Side-chain swaps in a minibinder against a Sneathiella DUF427 domain-containing protein

Target, the DUF427 domain-containing protein from Sneathiella: MQSAPGFTNNPAHKIVISLSSKRCHIFCDDQLIASTENALELDESGYATRYYIPLSDCTQSFFVPSDHTTYCPFKGHARYWSLMVGGRKIKNAVWGYDAPFNECAALKDHVCFYTELEGFDLRAD

Starting binder: QEPGIRKVMVEVELPDGSDEILVILDEKKKEIIPIPPKENHGINPEELKKKVKEKVDKKIFGR

Predicted structure:
């Protein structure tokens, strides 16, 4: 496990990860793609709350592995999936951290959906 | 959907590679409506905002 280097350059930056009290359902093009009572809420300075869903609570038959990657100096290297829903491919709509930095270790085995994209409906209640 | 408001994906170059960023546009005013980014790339927020604006102006608004 590694400490996140981003806090050296931005020690005031805050990330809080907590277990959500909400039941989360994610639909895309009216198909249920994730349903969980065990979502994490990630709150980060300057960003909207993100729901991280246990990968085991996702319908992974919709997931198409992607070669895309990004880097967050607070969280780690993100790997991506596209979604294939009813013949429509939604490019790089899902990401997760296989080896998150220590400060975000809870994100391991969880994924986040780009729910602002067309066709998504996130219900957290 | 509201008239004149459009969601668009723009590709932005970052130090560790590129990413596609969702942008909401006010087409009447030819302006970007601010929304939080999907993820923190560790880049200065104002620098990211400039990169996104440059892509939108060039690719979408033709300026």
């Amino acid at each position: 496990m590694q400490s996140a280097p981003g806090f050296t350059n931005n020690p005031a930056h805050k990330i809080v990860i907590s277990l959500s009290s909400k039941r989360c359902h994610i639909f895309c093009d009216d198909q249920l793609i994730a349903s969980t009572e065990n979502a994490l809420e990630l709150d980060e300075s300057g960003y909207a709350t993100r729901y991280y869903i246990p990968l085991s609570d996702c319908t992974q038959s919709f997931f198409v592995p992607s070669d895309h990657t990004t880097y967050c100096p607070f969280k780690g290297h993100a790997r991506y999936w596209s979604l294939m829903v009813g013949g429509r491919k939604i490019k790089n709509a899902v990401w997760g951290y296989d080896a998150p930095f220590n400060e975000c270790a809870a994100l391991k085995d969880h994924v986040c959906f780009y729910t602002e994209l067309e066709g998504f409906d996130l219900r957290a209640d | 959907q509201e008239p004149g408001i459009r969601k668009v994906m723009v590709e932005v170059e970052l130090p560790d590679g590129s990413d596609e960023i969702l942008v909401i546009l006010d087409e009447k005013k030819k302006e970007i409506i601010p929304i939080p980014p999907k993820e923190n790339h560790g880049i200065n927020p104002e620098e990211l905002k400039k990169k996104v604006k440059e892509k939108v102006d060039k690719k979408i608004f033709g300026r």

All structures and binding outcomes below are computational predictions, and none has been measured.

Trial 1. L22M and E39V alter the starting binder, the first reference. Strand residue L22 rests against target Y114, E116 and L117, while loop residue E39 forms a salt bridge with target K75 and a hydrogen bond to Y97. With both swaps in place, predicted affinity falls sharply. M22 loses L117, and V39 trades its polar partners for packing on W95. Losing the charge pair is a plausible cause, though methionine may contribute.

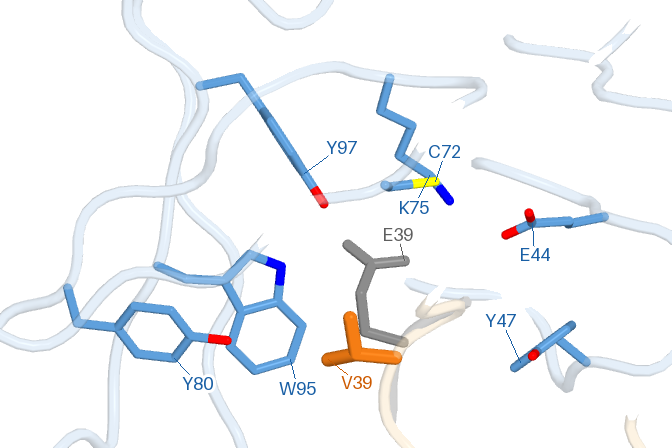
E39V beside target E44, K75, W95 and Y97, with the old side chain gray, the new one orange and target residues blue. Dashes in these pictures mark polar contacts in a single prediction; the text follows the consensus of the predictions, so the two can differ.

Trial 2. P34Q changes a strand position with no lasting target contact, and N40S shortens a loop residue that hydrogen-bonds to target H13 and E44 and touches Y47 and F74. The model says the pair strengthens the interface, making this the reference. S40 keeps Y47 and bonds to E44 through a backbone contact, while binder P36 and P37 gain backbone hydrogen bonds to target Y114 and R50, respectively. The loop appears to seat better, which either swap could allow.

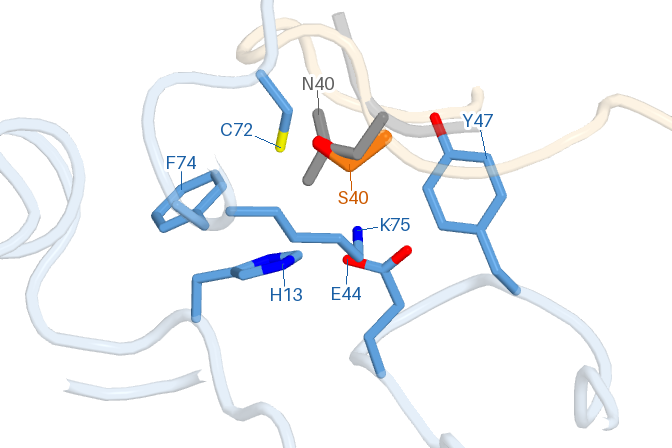
N40S with target H13, E44, Y47 and F74.

Trial 3. K38D, E39K and I43V all fall in the binder loop. K38 lies against target W95 and Y114 and makes a backbone hydrogen bond with R50, E39 pairs with K75, and I43 grazes Y47. The swaps leave the predicted hold far looser than the reference's. The variant cannot be placed reliably. Aspartate lacks lysine's long stem for aromatic packing, and K39 would be expected to repel target K75, but neither effect is isolated.

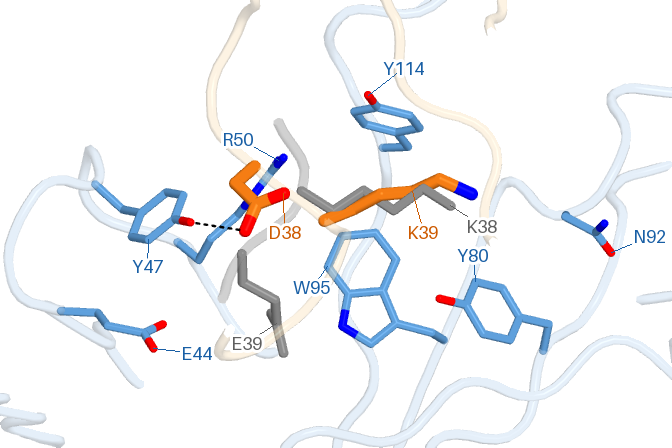
K38D and E39K with target E44, R50, W95 and Y114.

Trial 4. K7Y and D19K replace strand residues: K7 hydrogen-bonds to the backbone of target E116, and D19 bonds to H68 and touches T70. The computed binding verdict is strongly unfavorable. No dependable binding arrangement emerges. Tyrosine may be unable to mimic lysine's flexible reach, and lysine cannot accept hydrogen bonds as aspartate does, so either swap could be responsible.

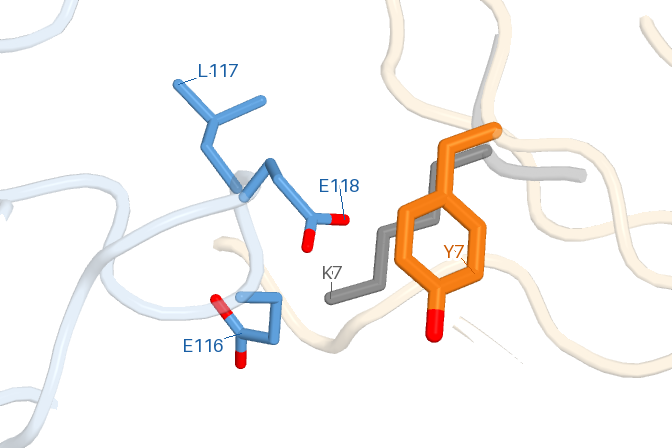
K7Y, overlaid on the reference pose, near target E116, L117 and E118.

Trial 5. H41Y enlarges a binder loop residue that leans on target T70. Judged against the reference, the variant's modelled hold is firmer, and it becomes the reference. Y41 still meets T70, while binder D19 gains a hydrogen bond to target Y80, S40 adds one to E44, and E39 no longer crowds the like-charged E44. Tyrosine probably helps by settling its neighbors, since it gains no new partner itself.

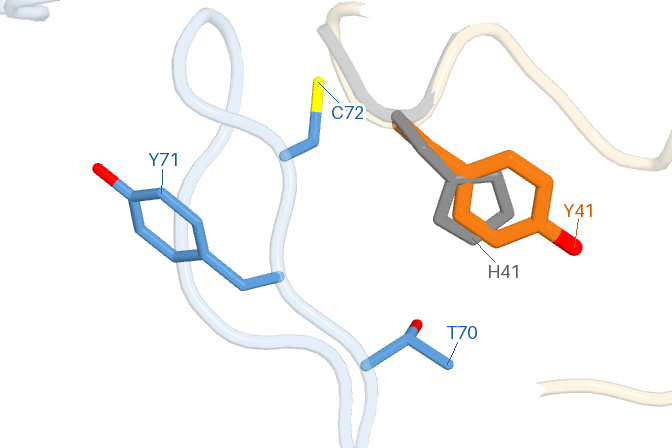
H41Y with target T70, Y71 and C72.

Trial 6. P37A and I43L flank the center of the binder loop. P37 sits against target Y47 and has a backbone hydrogen bond with R50, and I43 has one with Y47. The variant's predicted binding falls far short of the reference's. Its position on the target is uncertain. Added flexibility combined with different side-chain branching may unsettle the loop.

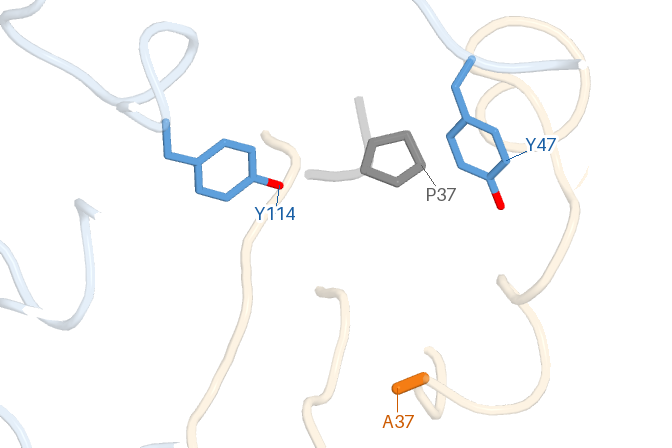
P37A, overlaid on the reference pose, with target Y47 and Y114.

Trial 7. P37A is now tried alone, removing the proline ring beside target Y47. With this swap in the binder, predicted affinity holds about level, and the reference stands. A37 preserves the contacts with Y47 and R50, although binder I43 loses its backbone bond to Y47. The ring therefore seems dispensable here, and its removal alone does not account for trial 6.

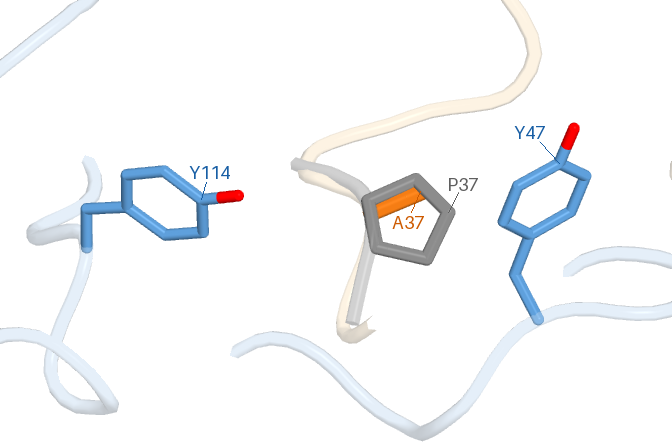
P37A with target Y47 and Y114.

Trial 8. Y41F removes the hydroxyl from the ring on target T70, and P45S replaces a binder helix residue nestled against target G46 and Y47. The model says these swaps greatly weaken the interface. F41 only brushes Y71, C72 and P73, S45 loses Y47, and binder D19 loses its bond to target Y80. Poorer packing at both positions may explain the drop.

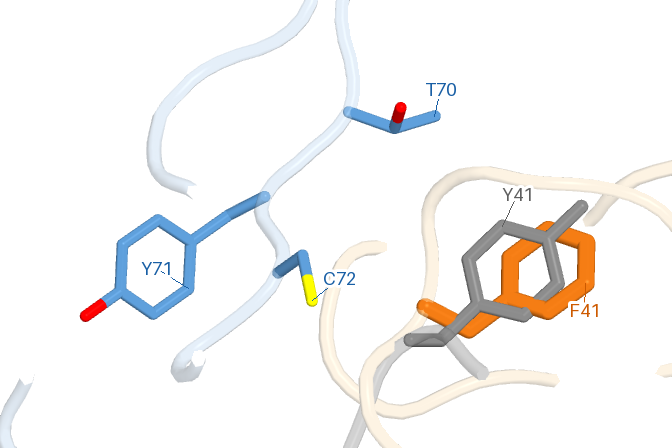
Y41F with target T70, Y71 and C72.

Trial 9. E2K reverses a charge near the binder's N-terminus, where glutamate has no persistent target contact. It leaves the predicted hold much as it was, and the reference stays. K2 also finds no partner, suggesting that charge this far from the interface matters little.

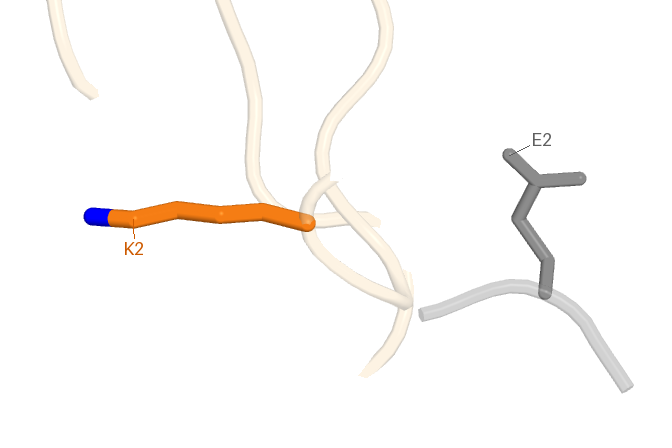
E2K, with the old binder overlaid on the new pose and no target residue near enough to draw.

Trial 10. E11D shortens a binder strand residue with no regular target partner. It accompanies P37A and I43L, at the loop positions touching target Y47 and R50. The computed verdict on binding is heavily unfavorable. As in trial 6, no trustworthy pose is found. The shared loop swaps are the likely cause, and E11D brings no rescue.

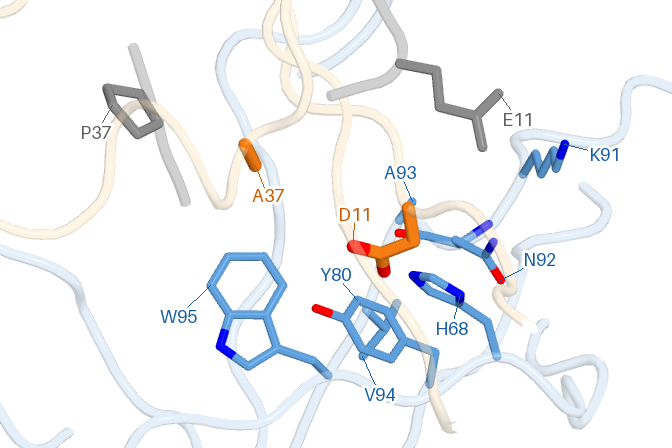
P37A and E11D, overlaid on the reference pose, with target H68, Y80, K91 and W95.

Trial 11. K38G removes the binder side chain lying against target Y80, W95 and Y114, and E39L replaces the acid bonded to K75 and Y97. Against the reference, the modelled hold is much looser. The complex is too uncertain to read contacts from. Glycine offers the aromatic patch no side chain and leucine cannot form a salt bridge, so both plausibly contribute.

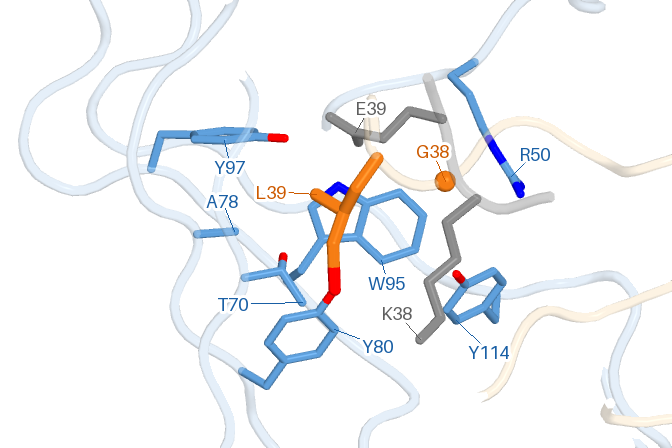
K38G and E39L with target R50, Y80, W95 and Y97.

Trial 12. L25I, at a binder strand position away from the target, joins P37A and I43L, where the original residues meet target Y47 and R50. The variant's predicted binding underperforms the reference by a wide margin. The binder shifts: A37 keeps its contacts, but L43 leaves Y47, and binder K7, D16 and D19 lose contact with target E116, Y71 and T70, respectively. The loop pair again seems poorly tolerated.

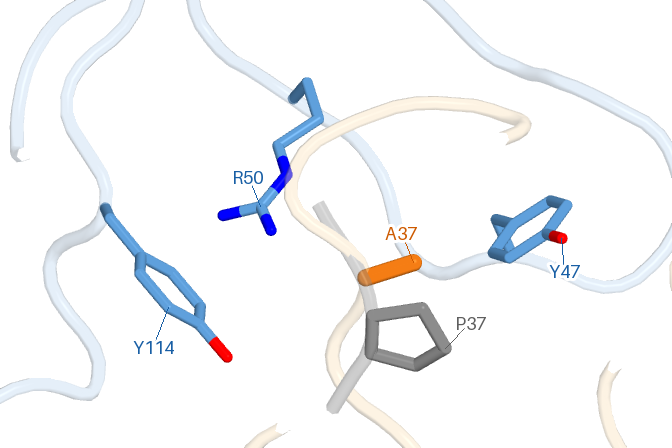
P37A with target Y47, R50 and Y114.

Trial 13. E39P replaces the binder's partner for target K75 and Y97, and P45D puts a charge where proline meets G46 and Y47. With these swaps, predicted affinity drops steeply. P39 touches W95 and Y97, and D45 hydrogen-bonds to Y47, but the salt bridge disappears. Binder D19, K38 and S40 also lose hydrogen bonds to target Y80, R50 and E44, respectively. Proline may distort the loop, although P45D could share the cost.

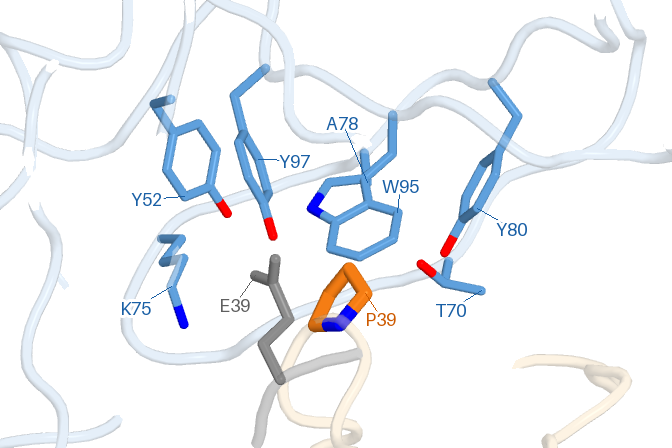
E39P with target K75, Y80, W95 and Y97.

Trial 14. Y41F returns at the contact with target T70, alongside L48F, which enlarges a binder helix residue skimming Y47. The model says the pair weakens the interface. F41 keeps T70 and F48 still only skims Y47, but the D19 and S40 hydrogen bonds gained in trial 5 vanish, and binder E39 again crowds target E44. This suggests a supporting role for the tyrosine hydroxyl, though Y41F is never tested alone.

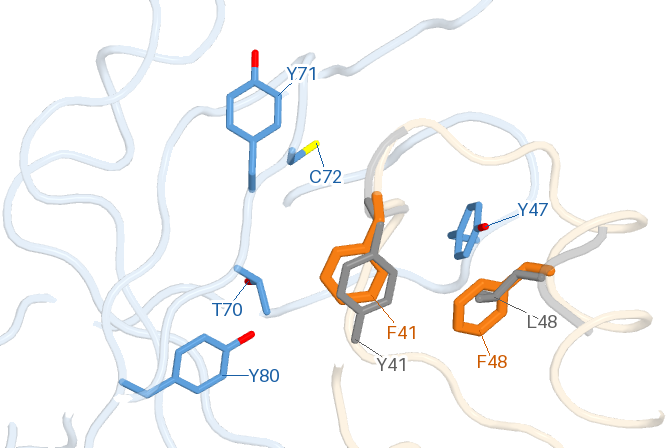
Y41F and L48F with target Y47, T70, Y71 and Y80.

Trial 15. D16F, D19S and K38F are combined. Binder D16 touches target Y71, D19 hydrogen-bonds to H68 and Y80, and K38 lies along Y80, W95 and Y114. The swaps leave the predicted hold far looser. No convincing pose results. Serine may be too short to replace aspartate, and rigid rings may fit poorly even beside aromatic partners, but these effects cannot be separated.

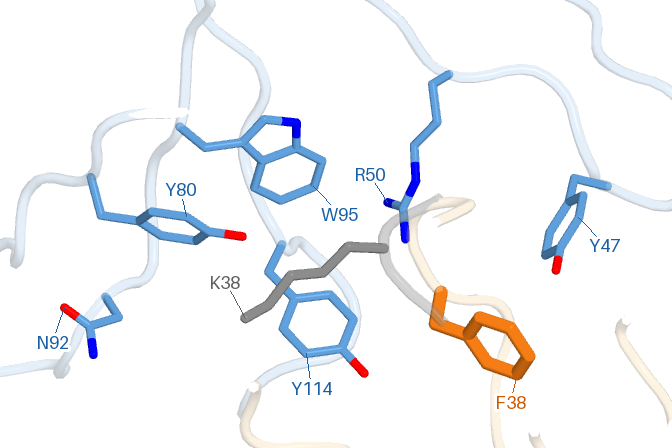
K38F with target R50, Y80, W95 and Y114.

Trial 16. L25I and E31K change binder strand positions without stable target contacts, and I43L changes the residue with a backbone bond to target Y47. The computed binding verdict is favorable, and the variant becomes the reference. L43 keeps that bond and binder N44 adds another to Y47. Binder E39 gains target C72, though it loses Y97 and lies near E44. Compared with trial 12, this variant retains P37 and adds E31K, so leucine may need the proline's support, or K31 may help indirectly.

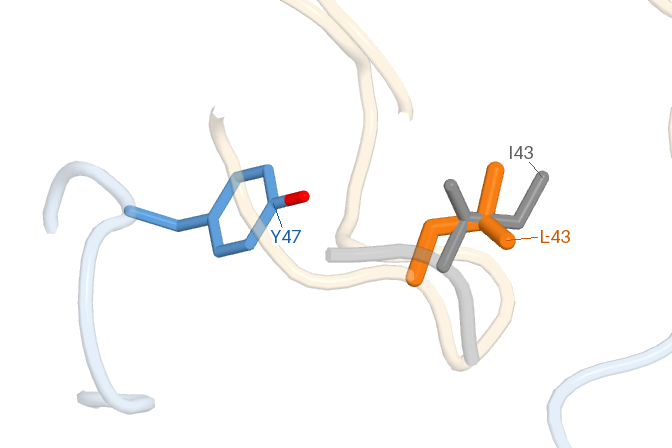
I43L with target Y47.

Trial 17. E20W replaces a binder strand residue that forms a salt bridge with target K91. Judged against the reference, the modelled hold is neither appreciably firmer nor looser, and the swap is not kept. W20 gives up K91 and only grazes Y114, so this salt bridge appears to contribute little.

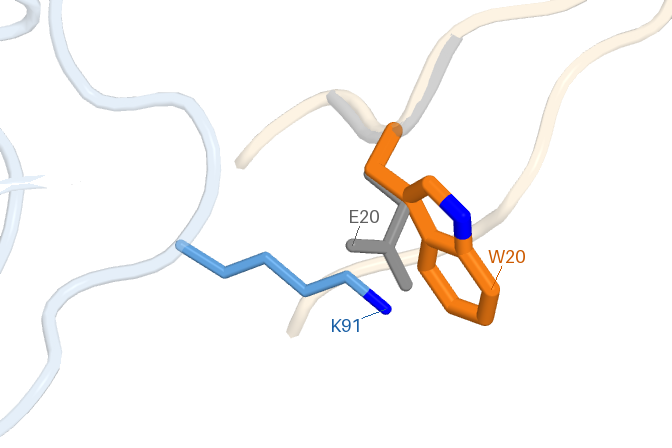
E20W with target K91.

The best design is that of trial 16, carrying L25I, E31K, P34Q, N40S, H41Y and I43L. It is predicted to bind far better than the starting binder, with a confidently modelled interface.

Final binder: QEPGIRKVMVEVELPDGSDEILVIIDEKKKKIIQIPPKESYGLNPEELKKKVKEKVDKKIFGR

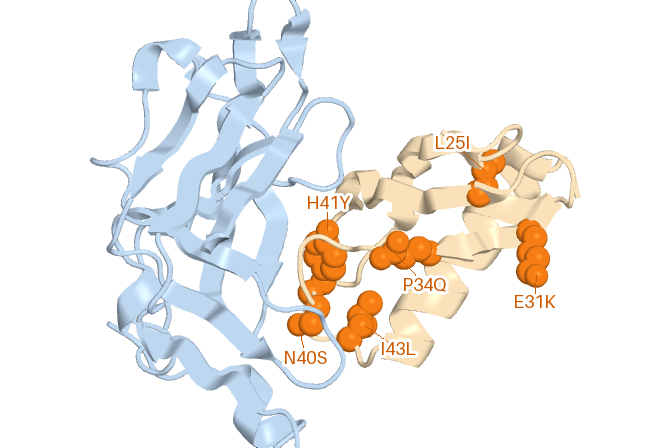
The final complex, with the target pale blue, the binder pale orange and side chains that differ from the start shown as orange spheres.

The predictions favor a binder whose loop at positions 36 to 44 makes backbone hydrogen bonds with target Y114, R50, E44 and Y47. Within it, they favor lysine at 38 against target Y80, W95 and Y114, glutamate at 39 facing K75, a small serine at 40 near E44, and tyrosine at 41 on T70. Binder P45 and L48 add nonpolar packing on target Y47. From the strands, the favored design offers K7 to the backbone of target E116, D19 to H68 and Y80, and L22 to Y114, E116 and L117. Most of these preferences rest on combined swaps, with only H41Y isolated as a gain.

Binder positions 2 and 20 appear tolerant, as does 37 when changed alone. The predictions argue against pairing P37A with I43L, and every variant that replaces K38, E39, D19 or P45, or removes the Y41 hydroxyl, is computed to bind less well.